Engineer: The target is YdaF, a putative bacterial ribosomal N-acetyltransferase: MVAVIETERLILREFRFDDVKDLYEYASNPNVGPNAGWTPHKNIQESESVLNMFMRADNLWAIVYKENHKVIGSIGLHPDILRSQIKDLKTRCLGYALSYDYWGMGIATEAVKAIQEYAFNVMKLDLLSVDHYPHNSRSMKVIEKCGFKKEGTLRKARLSYRNEPVDIVTYSLLKEEWKELNGR

The starting design is a 64-residue minibinder: PSKEYKELIELLKNDQQILINNGILTEEEAEEILEDVYENVKTAEELDEFIQDFVQLMVKFLTR

Structure prediction before any mutation:
Amino acid sequence: MVAVIETERLILREFRFDDVKDLYEYASNPNVGPNAGWTPHKNIQESESVLNMFMRADNLWAIVYKENHKVIGSIGLHPDILRSQIKDLKTRCLGYALSYDYWGMGIATEAVKAIQEYAFNVMKLDLLSVDHYPHNSRSMKVIEKCGFKKEGTLRKARLSYRNEPVDIVTYSLLKEEWKELNGR
Amino acid sequence: PSKEYKELIELLKNDQQILINNGILTEEEAEEILEDVYENVKTAEELDEFIQDFVQLMVKFLTR
């Protein structure tokens, strides 16, 4: 169960069983999943099964658009595999997906900034990481706008949705850097 | 094994089937994980913790 986070246009909350129609709508669009490493949902039954796991995750938020009450994406704070063995360092890896119909509205940036504040102020994290595929220029722009520092390109570090080795571009943001950016 | 332990095993198998259907986990990998659980995770409390960690880790691949 996650805390409810509210922004100007968004409510970030846990996934609910009633979200299945909205989930299928954005996750079946071929522009969404492949850019993030997963295949479009083929039917609503696939979305129902995936939703069952989402509802039990304590690290994943549904992105709800206030104006029409639709679930339009997801944002999560996942285990940071690179840093998981470091004692006393609290880290998470950021991931998000957004409905194709809501791209270009600054929504991803709004959601990421809200999650950054929660991660650093409430969860007391020391570092957030995030990555994108080299060709994913939209994610690159969101990540850079949110103050993440580029670390580099890890060659053949991930499997694509077609099971092919691909590069990833990695970033991180320290708690101290976040505080500086926000006048803290 | 307790009734709670058996119920949690079925939950894990269902979660694994979701991952198999989505190409994230193979049937062979799922069997290996289950064998390791039977060998190393003995109580319902331990298994509940394992499943929570498993879900937290694996949901990334379903939504990334």

Where do they meet?

Analyst: The binder's first and third helices lie against a helical stretch of the target bearing Val50, Met53, Phe54 and Arg56. The binder's C-terminal end reaches toward the target's Trp38, Ser74, His78 and Arg158. All structures and binding effects here are inferred by computation, not observed.

Engineer: The first trial pairs L19Y with Q56F. The binder's Leu19 touches target Met53, while its Gln56 hydrogen-bonds to target Asp58 and Asn59 and rests on Pro79. True or false: the pair strengthens binding.

Analyst: False; predicted binding gets weaker. Tyr19 still touches Met53, and Phe56 lies against the target's Asn59, Pro79 and Arg92, but both hydrogen bonds disappear. Losing them may be the cost, though the two changes cannot be separated.

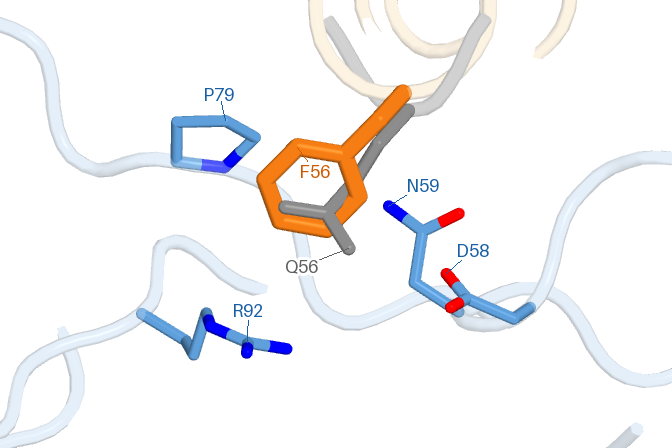
Q56F beside target Asp58, Asn59, Pro79 and Arg92, with the old side chain gray, the new one orange and target residues blue. These views use one predicted model apiece and draw its polar contacts as dashes; the description keeps to bonds found in a majority of the models.

Engineer: Next come I18M and V59K. Ile18, in the first helix, contacts target Ser49 and Met53; Val59, in the third, contacts target Phe54 and Ala57. With only these differences, would binding remain the same?

Analyst: No, it is predicted to fall sharply, and no reliable bound arrangement emerges. Putting a charged lysine against a nonpolar patch is a plausible cause, but the methionine may contribute.

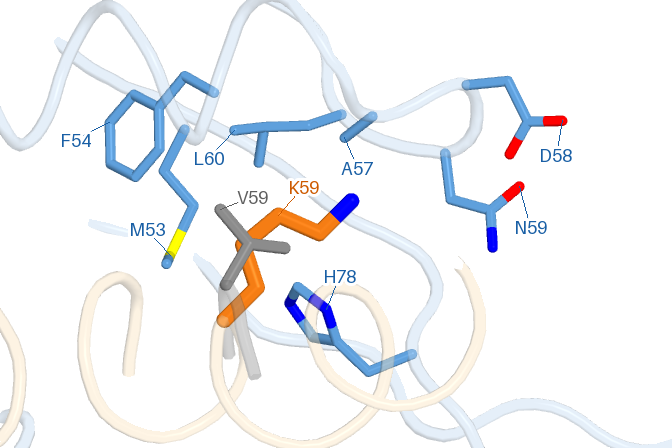
V59K with target residues including Phe54, Ala57 and Leu60.

Engineer: Is I18V alone, at that same contact with target Ser49 and Met53, an upgrade?

Analyst: Yes, it's a predicted upgrade, and it becomes the working design. Val18 keeps both contacts and adds target Val50. Being one carbon smaller, it probably nestles better against the target helix.

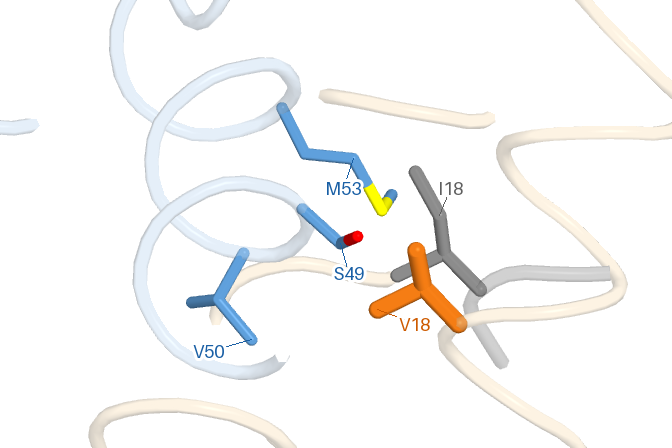
I18V with target Ser49, Val50 and Met53.

Engineer: The binder's Lys60 touches target His78, and its Thr63 touches target Phe54 and hydrogen-bonds to Ser74. Explain what K60Y with T63A does to binding.

Analyst: The pair enhances predicted binding, and both join the working design. Tyr60 lies against target His78 and Cys93 and hydrogen-bonds to Asp131 and Arg158. Ala63 touches target Phe54 and Leu60, with a backbone hydrogen bond to Ser74. Replacing a positive charge near Arg158 with a hydrogen-bonding ring could explain the gain, but neither change is tested alone.

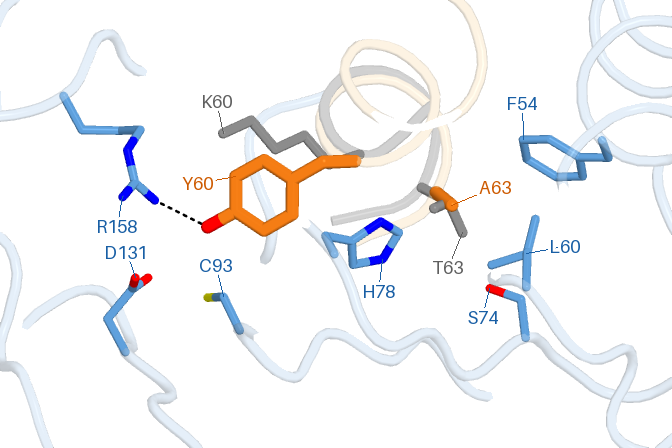
T63A and K60Y with target Phe54, Leu60, Ser74, His78, Cys93, Asp131 and Arg158.

Engineer: The binder's terminal Arg64 touches target Ala36 and makes a backbone hydrogen bond to Trp38, but sits near the like-charged Arg158. True or false: R64F strengthens binding.

Analyst: False; modelled binding weakens. Phe64 moves to the target's strands, around Ser74, His78, Gly95 and Tyr96, giving up Ala36 and Trp38. The binder's Tyr60 and Ala63 also lose some packing, so the ring seems to settle at its neighbors' expense.

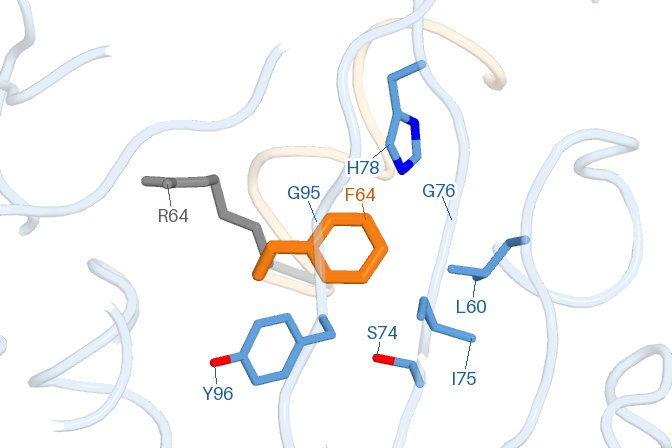
R64F with target residues including Ser74, His78, Gly95 and Tyr96.

Engineer: Val18 rests on target Ser49, Val50 and Met53. If V18I were the only difference from the working design, would binding remain the same?

Analyst: No, it is expected to decrease. Restoring isoleucine loses the Val50 contact, which supports the idea that the smaller side chain fits better.

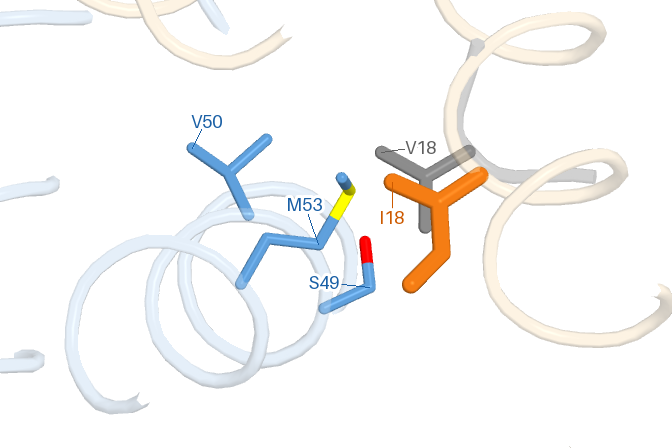
V18I with target Ser49, Val50 and Met53.

Engineer: The binder's Val59 now touches target Met53, Phe54 and Ala57. Is V59H an upgrade?

Analyst: No, it's a large predicted downgrade. His59 keeps Phe54 and Ala57, exchanges Met53 for target Leu60 and hydrogen-bonds to target Asn59. However, the binder's Gln56 loses its bond to Asn59, and its Tyr60 loses the one to Arg158. A bulkier, polar side chain here probably unsettles the third helix, which would also fit the earlier lysine result.

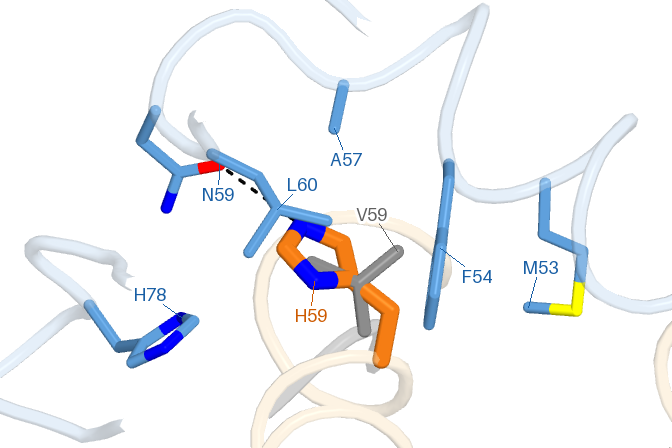
V59H with target residues including Met53, Phe54, Ala57 and Asn59.

Engineer: Back to Val18, against target Ser49, Val50 and Met53. What does V18Y do to binding?

Analyst: It severely impairs computed binding. Tyr18 keeps those contacts and even hydrogen-bonds to target Glu46, so the contacts alone don't explain the drop. The ring may be too large for a spot where valine already beats isoleucine.

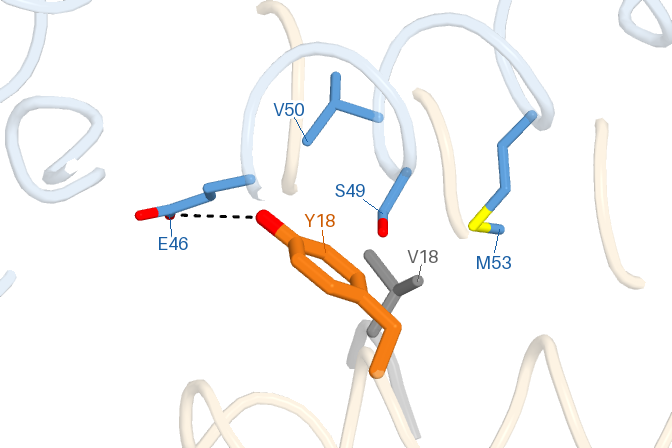
V18Y with target Glu46, Ser49, Val50 and Met53.

Engineer: Phe61, in the binder's third helix, only grazes target Trp38. True or false: F61V strengthens binding.

Analyst: False; predicted binding gets weaker. Val61 is just as marginal a contact, but the binder's Gln56 and Ala63 lose backbone hydrogen bonds to target Asn59 and Ser74. The effect looks indirect: phenylalanine may brace the binder's fold, and valine is less suited to helices.

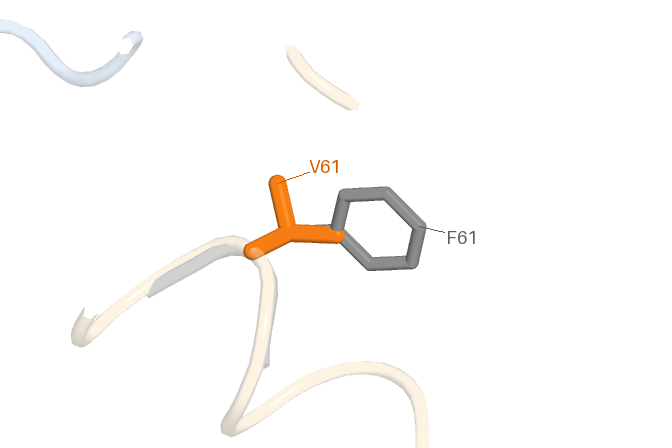
Close-up of F61V, with no target residue near enough to be drawn.

Engineer: The binder's Asn22, in the first helix, hardly reaches target Thr39 and Glu46. With N22K as the only difference, would binding remain the same?

Analyst: No, it is predicted to increase, and the change enters the working design. Lys22 hydrogen-bonds to Thr39, including its backbone, and forms a salt bridge with Glu46. The longer side chain apparently spans a gap that asparagine struggles to cross.

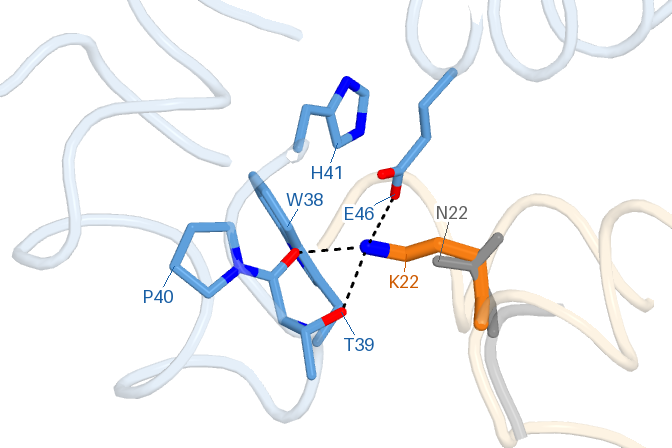
N22K with target Trp38, Thr39, Pro40, His41 and Glu46.

Engineer: Ala63 touches target Phe54 and Leu60, and its backbone bonds to Ser74. Is A63L an upgrade?

Analyst: No, it's a downgrade in the predictions. Leu63 reaches target Gly95 and Tyr96 and makes a backbone bond to Trp38, but loses Phe54 and the Ser74 bond. The extra bulk likely shifts the end of the helix.

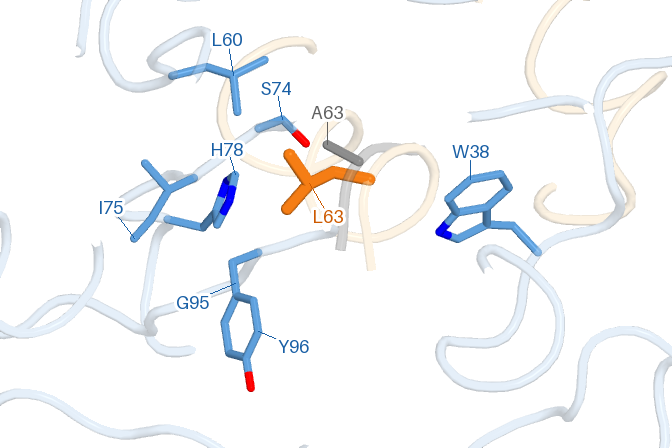
A63L with target residues including Trp38, Leu60, Ser74, Gly95 and Tyr96.

Engineer: The binder's Leu62 covers target Val50, Met53 and Phe54. Its Arg64 hydrogen-bonds to target Ala36 and Trp38 and touches Arg158. Explain what L62V with R64W does.

Analyst: Together they greatly impair modelled binding. Val62 no longer reaches Met53, and Trp64 leaves arginine's partners for the strand surface that phenylalanine occupied. Either change, or both, could be responsible.

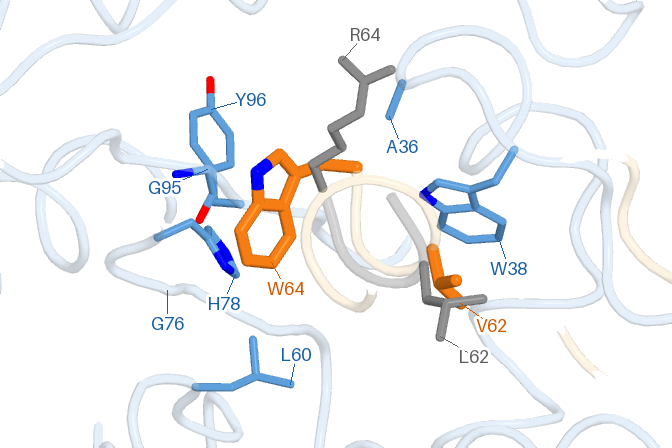
R64W and L62V with target residues including Ala36, Trp38, Gly95 and Tyr96.

Engineer: Lys22 has its hydrogen bonds to target Thr39 and its salt bridge with Glu46. True or false: K22Q strengthens binding.

Analyst: False; predicted binding is essentially unchanged, and lysine stays. Gln22 keeps the Thr39 bonds and replaces the salt bridge with a hydrogen bond. That suggests reach and hydrogen bonding matter more here than charge.

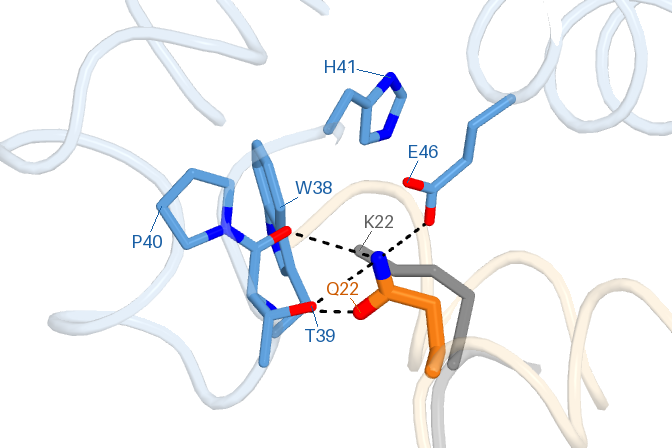
K22Q with target Trp38, Thr39, Pro40, His41 and Glu46.

Engineer: Asp15, in the binder's first helix, touches target Met53 and forms a salt bridge with Arg56. Would binding remain the same with D15Q?

Analyst: No, it is expected to decrease. Gln15 keeps Met53 but loses the salt bridge. The binder's Asp48 pairs with Arg56 instead, apparently without making up the loss, so charge does seem to matter at position 15.

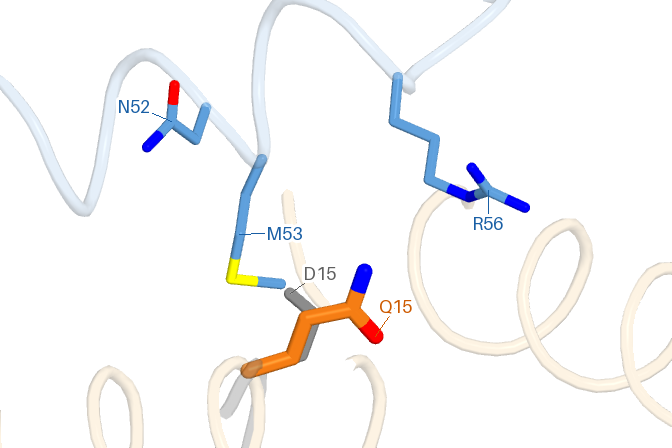
D15Q with target Asn52, Met53 and Arg56.

Engineer: The binder's Val55 sits on target Met53, Arg56 and Ala57, and its Leu57 on target Pro79. Is V55A with L57F an upgrade?

Analyst: No, it's a steep predicted downgrade. Phe57 touches target Pro79 and Ile81, but Ala55 only brushes Met53 and Ala57, and the binder's Arg64 loses its bond to target Trp38. A gap left at position 55 is a reasonable suspect, though the phenylalanine may share the blame.

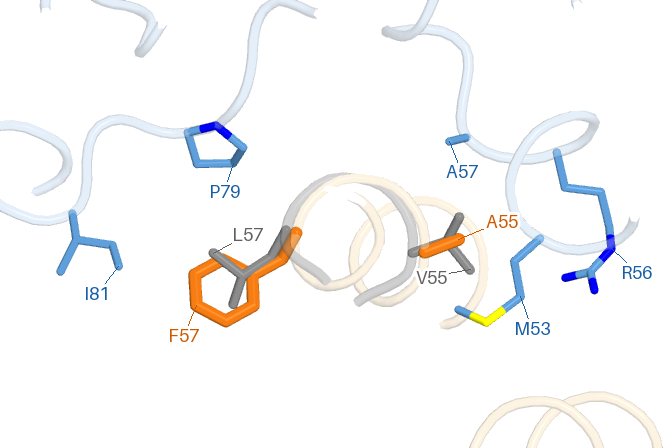
V55A and L57F with target Met53, Arg56, Ala57, Pro79 and Ile81.

Engineer: Again, Leu62 covers target Val50, Met53 and Phe54, while Arg64 bonds to target Ala36 and Trp38 near Arg158. What does L62Y with R64E do?

Analyst: The pair sharply impairs predicted binding. Tyr62 gains a backbone bond to Trp38 but loses Met53. Glu64 does not pair with Arg158; it turns to target Gly95 and Tyr96, bonding to the latter's backbone. The binder's Val55 also loses Met53, and Ala63 loses its Ser74 bond. This suggests a shifted helix, which cannot be pinned on either change alone.

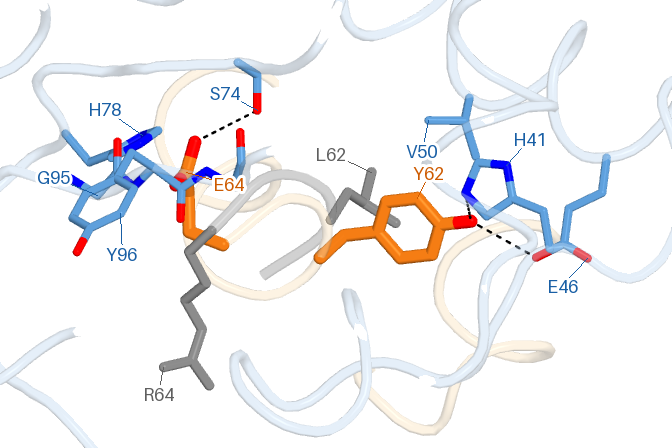
R64E and L62Y with target residues including Val50, Ser74, Gly95 and Tyr96.

Engineer: Which design comes out best overall?

Analyst: The one carrying I18V, N22K, K60Y and T63A. It has a confidently modelled interface and is predicted to bind far better than the start. Its sequence is: PSKEYKELIELLKNDQQVLINKGILTEEEAEEILEDVYENVKTAEELDEFIQDFVQLMVYFLAR

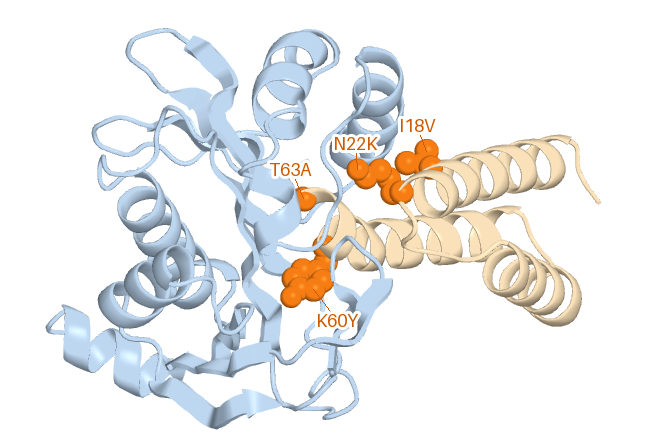
The final complex, with the target pale blue, the binder pale orange and the side chains that differ from the start as orange spheres.

Engineer: So what does this target want from a binder?

Analyst: The predictions favor closely fitting aliphatic side chains over the target's Val50, Met53, Phe54 and Ala57, supplied by the binder's Val18, Val55, Val59 and Leu62. Around that core, they favor an acid at binder position 15 for target Arg56, and a long hydrogen-bond donor, lysine or glutamine, at 22 for target Thr39 and Glu46.

Along the binder's third helix and tail, they favor Tyr60 together with a small Ala63, and keeping Phe61 and Arg64. Gln56, with its hydrogen bonds to target Asp58 and Asn59, also looks worth keeping, though like Val55 and Leu62 it is only changed as part of a pair.

They disfavor extra bulk at 18 and 63, and large polar residues at 59. Every change that draws the binder's end toward target Gly95 and Tyr96 also fares worse, so reaching more of the target is no guarantee of better predicted binding.